# Side-chain swaps in a minibinder against a VapC family toxin

The target was a type II toxin-antitoxin system VapC family toxin from Planctomycetota, possibly just one domain of it.

Target sequence: MFLLDTDHLGILQDRVQPECQRLLARITRFPATAFYVSIVSFHEQIMGWNAYLNRARAITGVVSAYQMFQDILSDFVAMQVLPFDDAAGNQFETLRRQRVRVGTMDLRIASIALVHNFTVLTRNLVDFARVPGLAAEDWARS

Starting binder: MELIVRFYRGRFKPAAAQLEARGMSEKVRELTRVFEEIEASAKDAQEANEKFHDFMKAIRELLASQ

Predicted starting complex, target first:
Amino acid sequence: MFLLDTDHLGILQDRVQPECQRLLARITRFPATAFYVSIVSFHEQIMGWNAYLNRARAITGVVSAYQMFQDILSDFVAMQVLPFDDAAGNQFETLRRQRVRVGTMDLRIASIALVHNFTVLTRNLVDFARVPGLAAEDWARS
Amino acid sequence: MELIVRFYRGRFKPAAAQLEARGMSEKVRELTRVFEEIEASAKDAQEANEKFHDFMKAIRELLASQ
């Protein structure tokens, strides 16, 4: 089972080439039910478009930002979304006590993946490699 | 293929609902048939991704024009 990090999800959503082609080639070897996203990635994408919204100077920018919120909502409704629940919270606190030096959002994603024993799909292999017991792979590279 | 179809069905469903709300039920039936034809005829995930993207772009343009 695989958990898409925010960057891999973004590659699919935005069709970032050539990365999207490479990612699709690997994804299609598995059933759709093998792939998950987390509520943390939803949070990250909303934060990004909220920052865009706050900087909009014209109404067309406001309209675009709300369209992106709606698209993000639709995309996550269509996917298998893992929560950041009590088990993930406990895992996160354990990793913090171990002084795992990664960004807070990545550590939350890693905690969810560890609870479920999922492999994280990410462009950020260096940071996720710092998480003890976590499997991580980059499916967007050649 | 299945993940790409699931993703685009998720985007199509709310767009179809908006067209239904505008009284365009016959257009929705036509578009649903086109969606199914793309799903059935695409030779690989890359072709499906391209065809569904173009399909959704046309629908977004239709919604914006009315």

Every structure here was predicted, and every effect came from comparing computed interfaces rather than from measurement.

## Helix 3 and the start of helix 1

With E2Y/Q46M, the binder was predicted to hold the target far less firmly than the starting design, which served as the first reference. Glu2, on binder helix 1, had packed against the target's Ala32, while Gln46, on helix 3, had only grazed the target's Gln21 and Leu24. The mutant had no reliable placement on the target. Both swaps traded a polar side chain for a more hydrophobic one, but neither could be blamed individually.

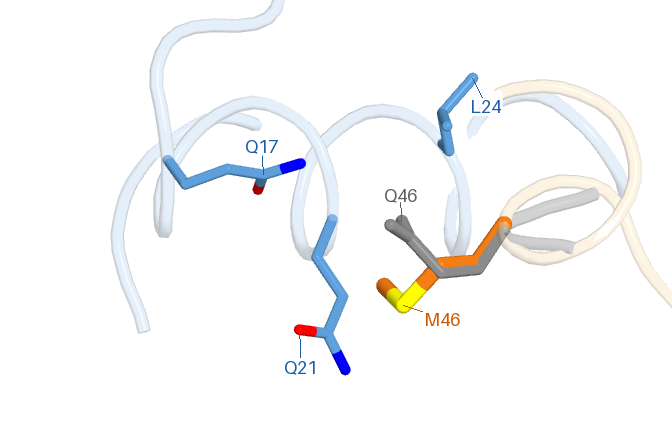
Q46M laid onto the earlier pose near target Gln17, Gln21 and Leu24, with the old side chain gray, the new one orange and target residues blue. Here and below, any dashes link polar atoms that lie close in one sampled model; the text goes by what most predictions agree on, which may be fewer bonds.

E50A was roughly binding-neutral in the prediction, so the reference stayed. Glu50, on helix 3, had just brushed the target's Arg15, and alanine did the same. An acid near an arginine can look useful, but this one apparently contributed little.

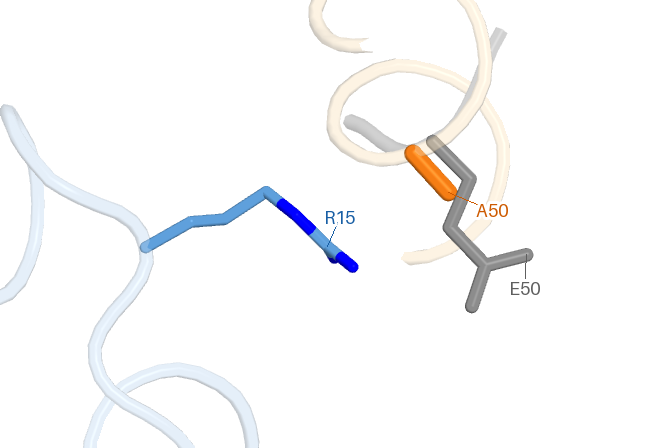
E50A beside target Arg15.

Under M56L, the modelled interface became stronger, and this mutant became the reference. Neither methionine nor leucine at this helix 3 position kept a steady contact with the target, so the contacts did not explain the gain. The branched, less flexible leucine may have steadied the binder's own helices.

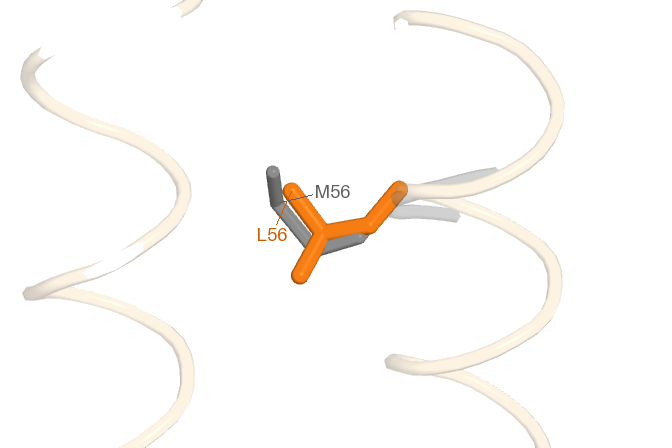
M56L, with no target residue close enough to be drawn.

The predicted binding verdict on I4Y was that it worsened, and the swap was dropped. Ile4, on helix 1, had packed against the target's Leu24, whereas tyrosine made only glancing contact with Leu24 and Thr28. The binder's Ala45 picked up packing on the target's Thr28, which evidently did not compensate. A compact aliphatic side chain seemed to fit the leucine better than a broad ring.

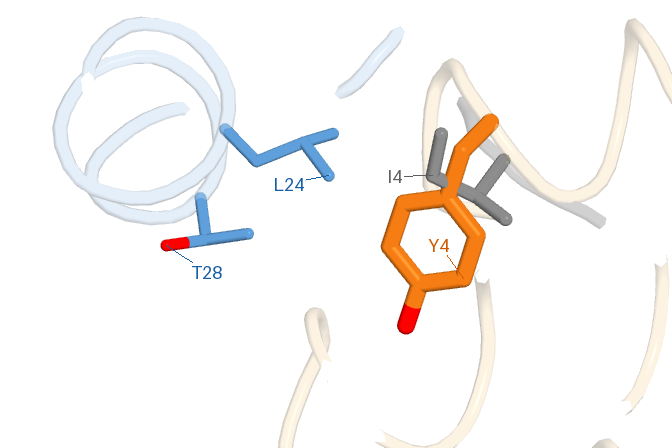
I4Y beside target Leu24 and Thr28.

## Along helix 1

With R6F/Q18L, the binder's computed hold on the target was much weaker. On helix 1, Arg6 had lightly touched the target's Ala32, Thr33 and Ala78, and Gln18 had made no lasting contact. The mutant could not be positioned with any certainty, and this pair alone could not show which hydrophobic replacement was responsible.

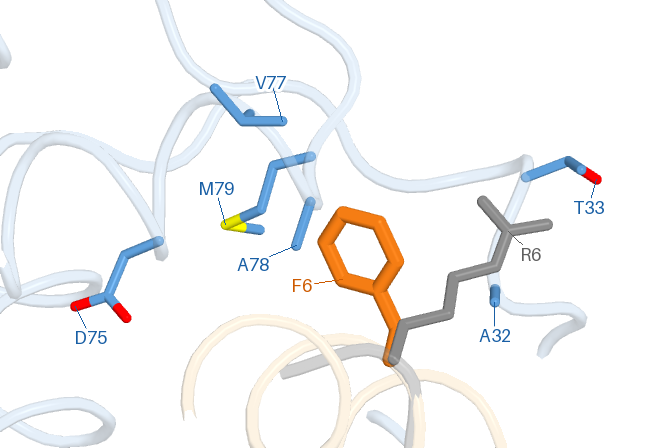
R6F laid onto the earlier pose, near target Ala32, Thr33, Ala78 and Met79.

R6H was a large predicted loss for binding. The arginine's light contacts with the target's Ala32, Thr33 and Ala78 gave way to an uncertain binding mode. Such faint contacts hardly accounted for the size of the drop. Perhaps a rigid ring close to the backbone fitted poorly where a flexible chain could bend away.

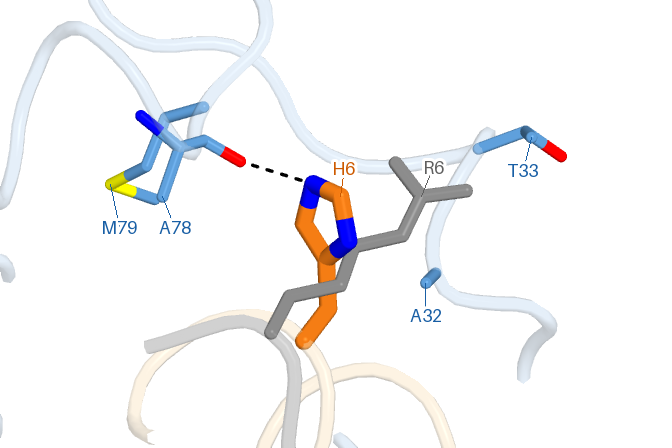
R6H near target Ala32, Thr33, Ala78 and Met79.

Under M1Y, the predicted interface became far weaker. Met1, in the loop at the binder's N-terminus, had only skimmed the target's Thr28, and with tyrosine there the complex had no dependable arrangement. The old contact offered little explanation for so large an effect.

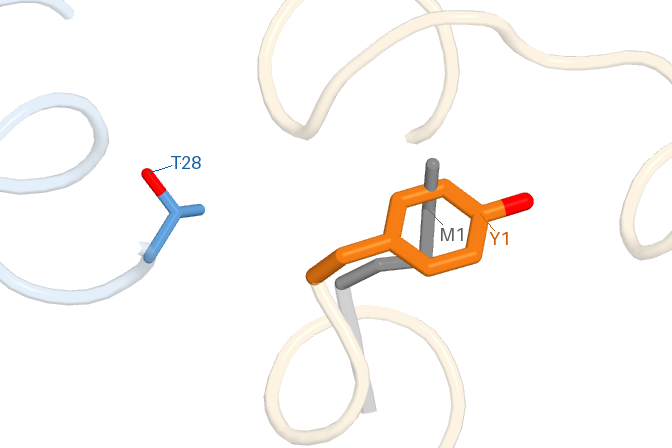
M1Y laid onto the earlier pose, beside target Thr28.

For R11W, the computed verdict was much worse binding. The binder's Arg11 had packed on the target's Asp71 and formed a salt bridge with Asp75, while the mutant found no convincing pose. Tryptophan put a bulky, uncharged ring in front of these acids, probably leaving Asp75 without its charge partner.

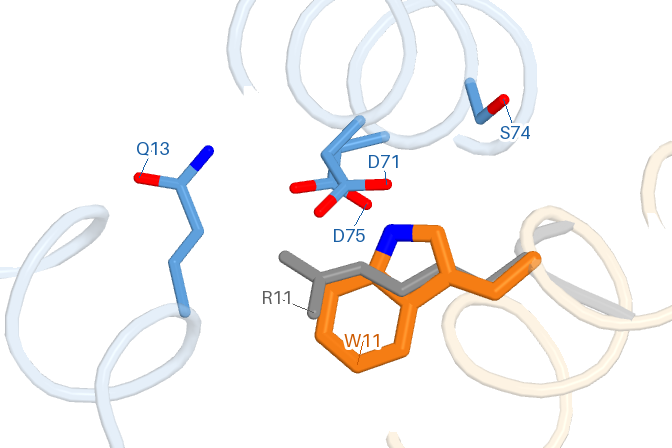
R11W laid onto the earlier pose, near target Gln13, Asp71, Ser74 and Asp75.

With I4W, the binder was predicted to grip the target far less firmly. The isoleucine had rested on the target's Leu24, but the tryptophan mutant could not be placed reliably. Tyrosine had already done harm here, and the larger ring did more, which suggested limited room against Leu24.

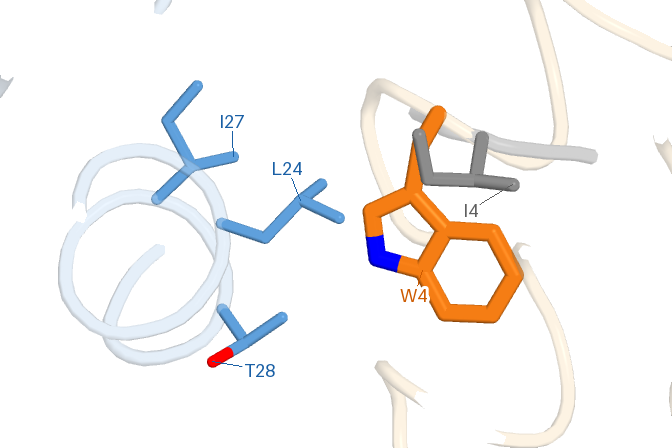
I4W near target Leu24, Ile27 and Thr28.

## Around the target's Ser74, Asp75 and Arg15

G10E/N49D was a predicted gain for binding and became the new reference, keeping Leu56. Gly10, on helix 1, had scarcely reached the target's Ser74 and Ala78. Glu10 packed on Ser74, Val77 and Ala78 and made a hydrogen bond with Ser74 that involved the backbone. On helix 3, Asp49 kept the asparagine's packing on the target's Leu24 and added a salt bridge to Arg15.

Elsewhere, the binder's Leu3 gained packing on the target's Met79, as did the binder's Pro14 on the target's Gln70. The binder's Gln46 lost a hydrogen bond to the target's Gln21 backbone, along with its packing on Leu24. Filling the space beside a glycine and pairing an acid with an arginine were both plausible benefits, but neither swap was tested alone.

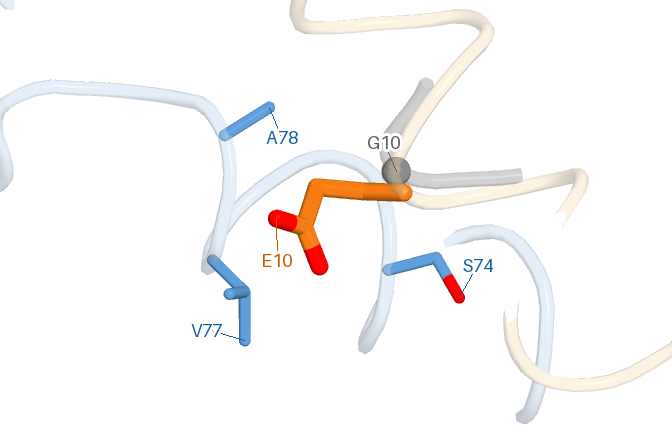
G10E beside target Ser74, Val77 and Ala78.

Under R6N, the modelled interface became neither noticeably stronger nor weaker, so Arg6 stayed. Arginine had grazed the target's Ala32 and Ala78, and asparagine grazed only Ala78. Length and positive charge both looked dispensable, so the earlier trouble with histidine more likely came from its ring.

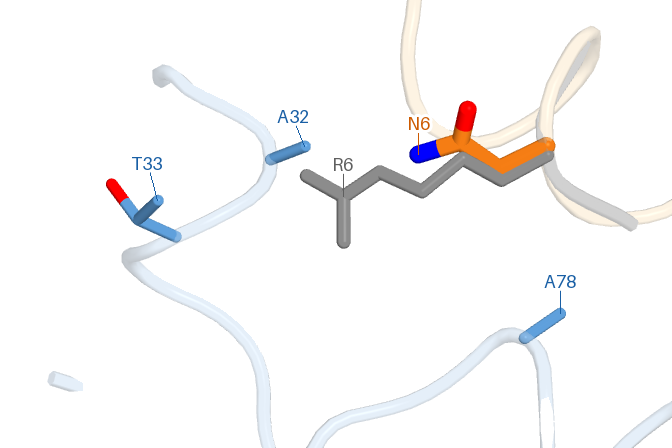
R6N near target Ala32, Thr33 and Ala78.

The verdict on Y8F was that predicted binding worsened sharply. Tyr8, on helix 1, had made only slight contact with the target's Arg15, yet removing its hydroxyl left the binder without a trustworthy pose. The hydroxyl may have mattered near that charged side chain or within the binder, but the contacts did not settle it.

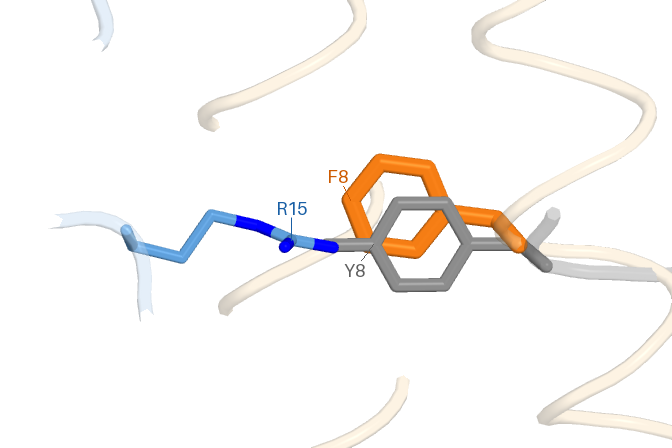
Y8F beside target Arg15.

With R11M, the binder held the target far less firmly in the prediction. Arginine had again supplied packing on the target's Asp71 and the salt bridge to Asp75, and the mutant's placement was uncertain. Methionine is long and flexible like arginine, but neutral. Taken with the tryptophan result, this pointed to the charged, hydrogen-bonding tip as the important feature.

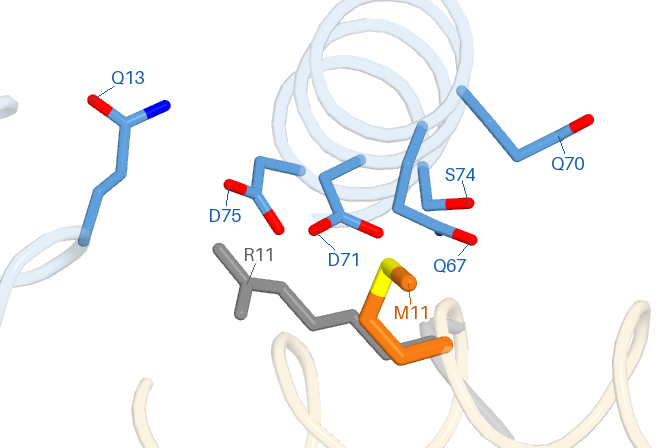
R11M laid onto the earlier pose, near target Gln70, Asp71, Ser74 and Asp75.

E10M/D49W was a heavy loss for computed binding, with no well-defined pose. The binder's Glu10 had packed across the target's Ser74, Val77 and Ala78 and hydrogen-bonded with Ser74, while the binder's Asp49 had paired with Arg15 and leaned on Leu24. Tryptophan could not form that salt bridge and may have crowded the site, though the effects of the two swaps could not be separated.

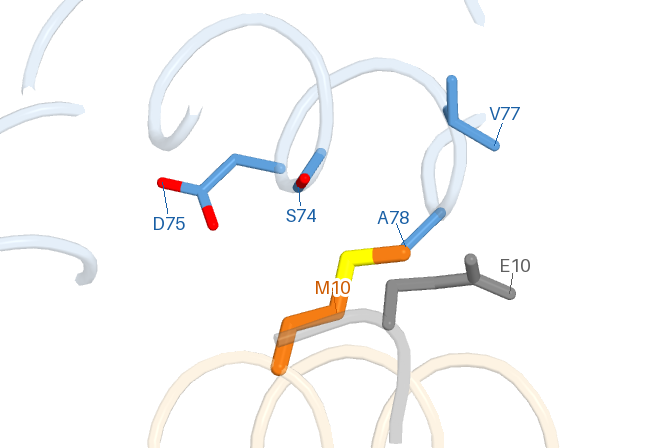
E10M near target Ser74, Asp75, Val77 and Ala78.

## Facing the target's Ala78 and Met79

Under F7M, the predicted interface became stronger, and the swap joined Glu10, Asp49 and Leu56 in the reference. Phe7, on helix 1, had packed on the target's Asp75 and Met79, whereas methionine packed only on Met79. The binder's His53 also gained a hydrogen bond to the target's Arg15. A flexible hydrophobic chain may have preserved the useful packing without pressing a ring against an acid.

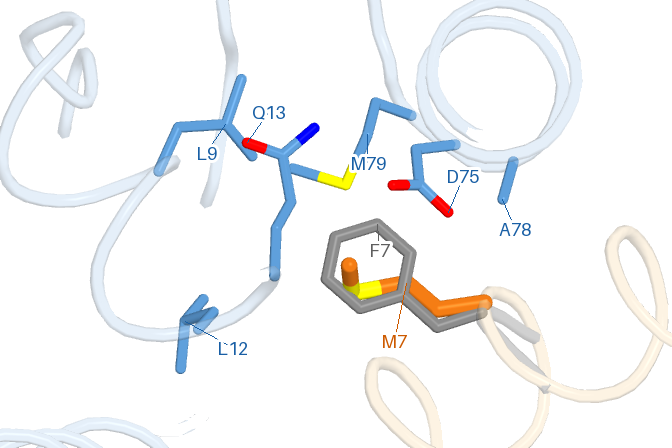
F7M near target Leu12, Gln13, Asp75 and Met79.

On this new background, the verdict on R6N was that predicted binding held about steady, and the reference was unchanged. Arg6 now formed a hydrogen bond to the backbone of the target's Ala78, while asparagine merely brushed that residue. Giving up the bond cost little, so it probably added little.

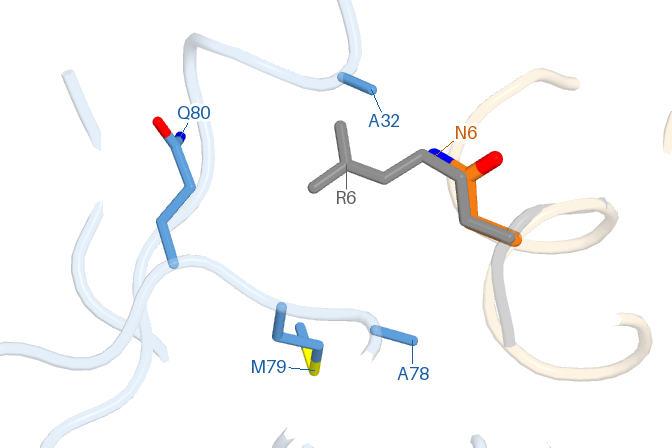
R6N near target Ala32, Ala78, Met79 and Gln80.

With R6F alone, the binder's modelled hold on the target was far weaker. The arginine's hydrogen bond to the target's Ala78 backbone was no longer possible, and no credible pose emerged. Asparagine had lost the same bond harmlessly, so the shape shared by phenylalanine and histidine was the likelier problem.

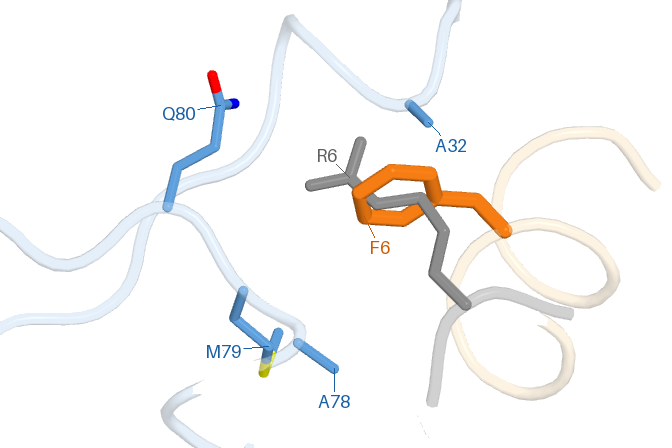
R6F near target Ala32, Ala78, Met79 and Gln80.

M7Q was a large loss for predicted binding and was not kept. The binder's Met7 had packed on the target's Met79, but the glutamine mutant could not be seated reliably. Glutamine has a similar length with a polar amide at its end. Since phenylalanine had also been tolerated, this position appeared to need a hydrophobic side chain.

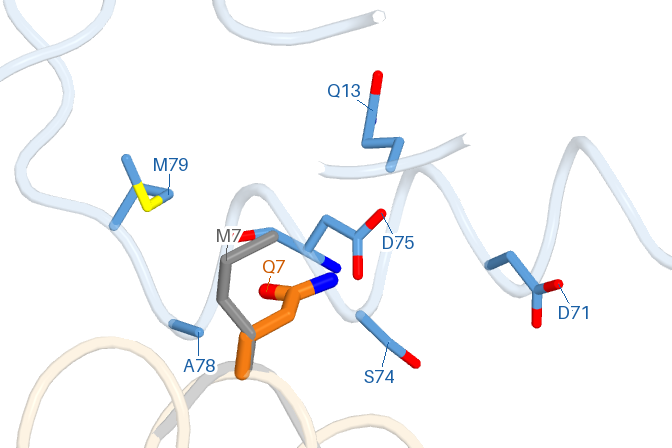
M7Q laid onto the earlier pose, near target Gln13, Asp75, Ala78 and Met79.

## What the target wants from a binder

The best design carried F7M/G10E/N49D/M56L. It was predicted to bind far better than the starting design, with a confidently modelled interface.

Final binder: MELIVRMYRERFKPAAAQLEARGMSEKVRELTRVFEEIEASAKDAQEADEKFHDFLKAIRELLASQ

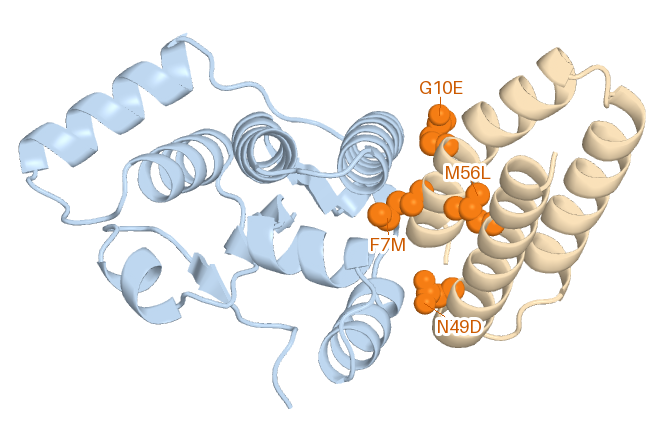
The whole final complex, with the target pale blue, the binder pale orange and side chains that differ from the start as orange spheres.

On binder helix 1, the predictions favored a positive charge against the target's Asp75, supplied by Arg11, and non-aromatic hydrophobic packing, with Ile4 on the target's Leu24 and Met7 on its Met79. The binder's Leu3, never varied, packed on the target's Ile27 and Met79. Glu10, lying across the target's Ser74, Val77 and Ala78, was favored together with Asp49 on helix 3, which paired with the target's Arg15.

Also on helix 3, His53 hydrogen-bonded to the target's Arg15, Arg60 formed a salt bridge with its Asp71, and Gln46 hydrogen-bonded to its Gln21, though none was tested alone. Leucine was preferred to methionine at binder position 56 despite making no steady contact, while position 50 tolerated alanine.

The predictions argued against rings at binder positions 1, 4 and 6, a neutral side chain at 11, a polar one at 7, and removing the hydroxyl of Tyr8. Overall, they favored modestly sized hydrophobic side chains against the target's Leu24 and Met79, and complementary charges against its Arg15, Asp71 and Asp75.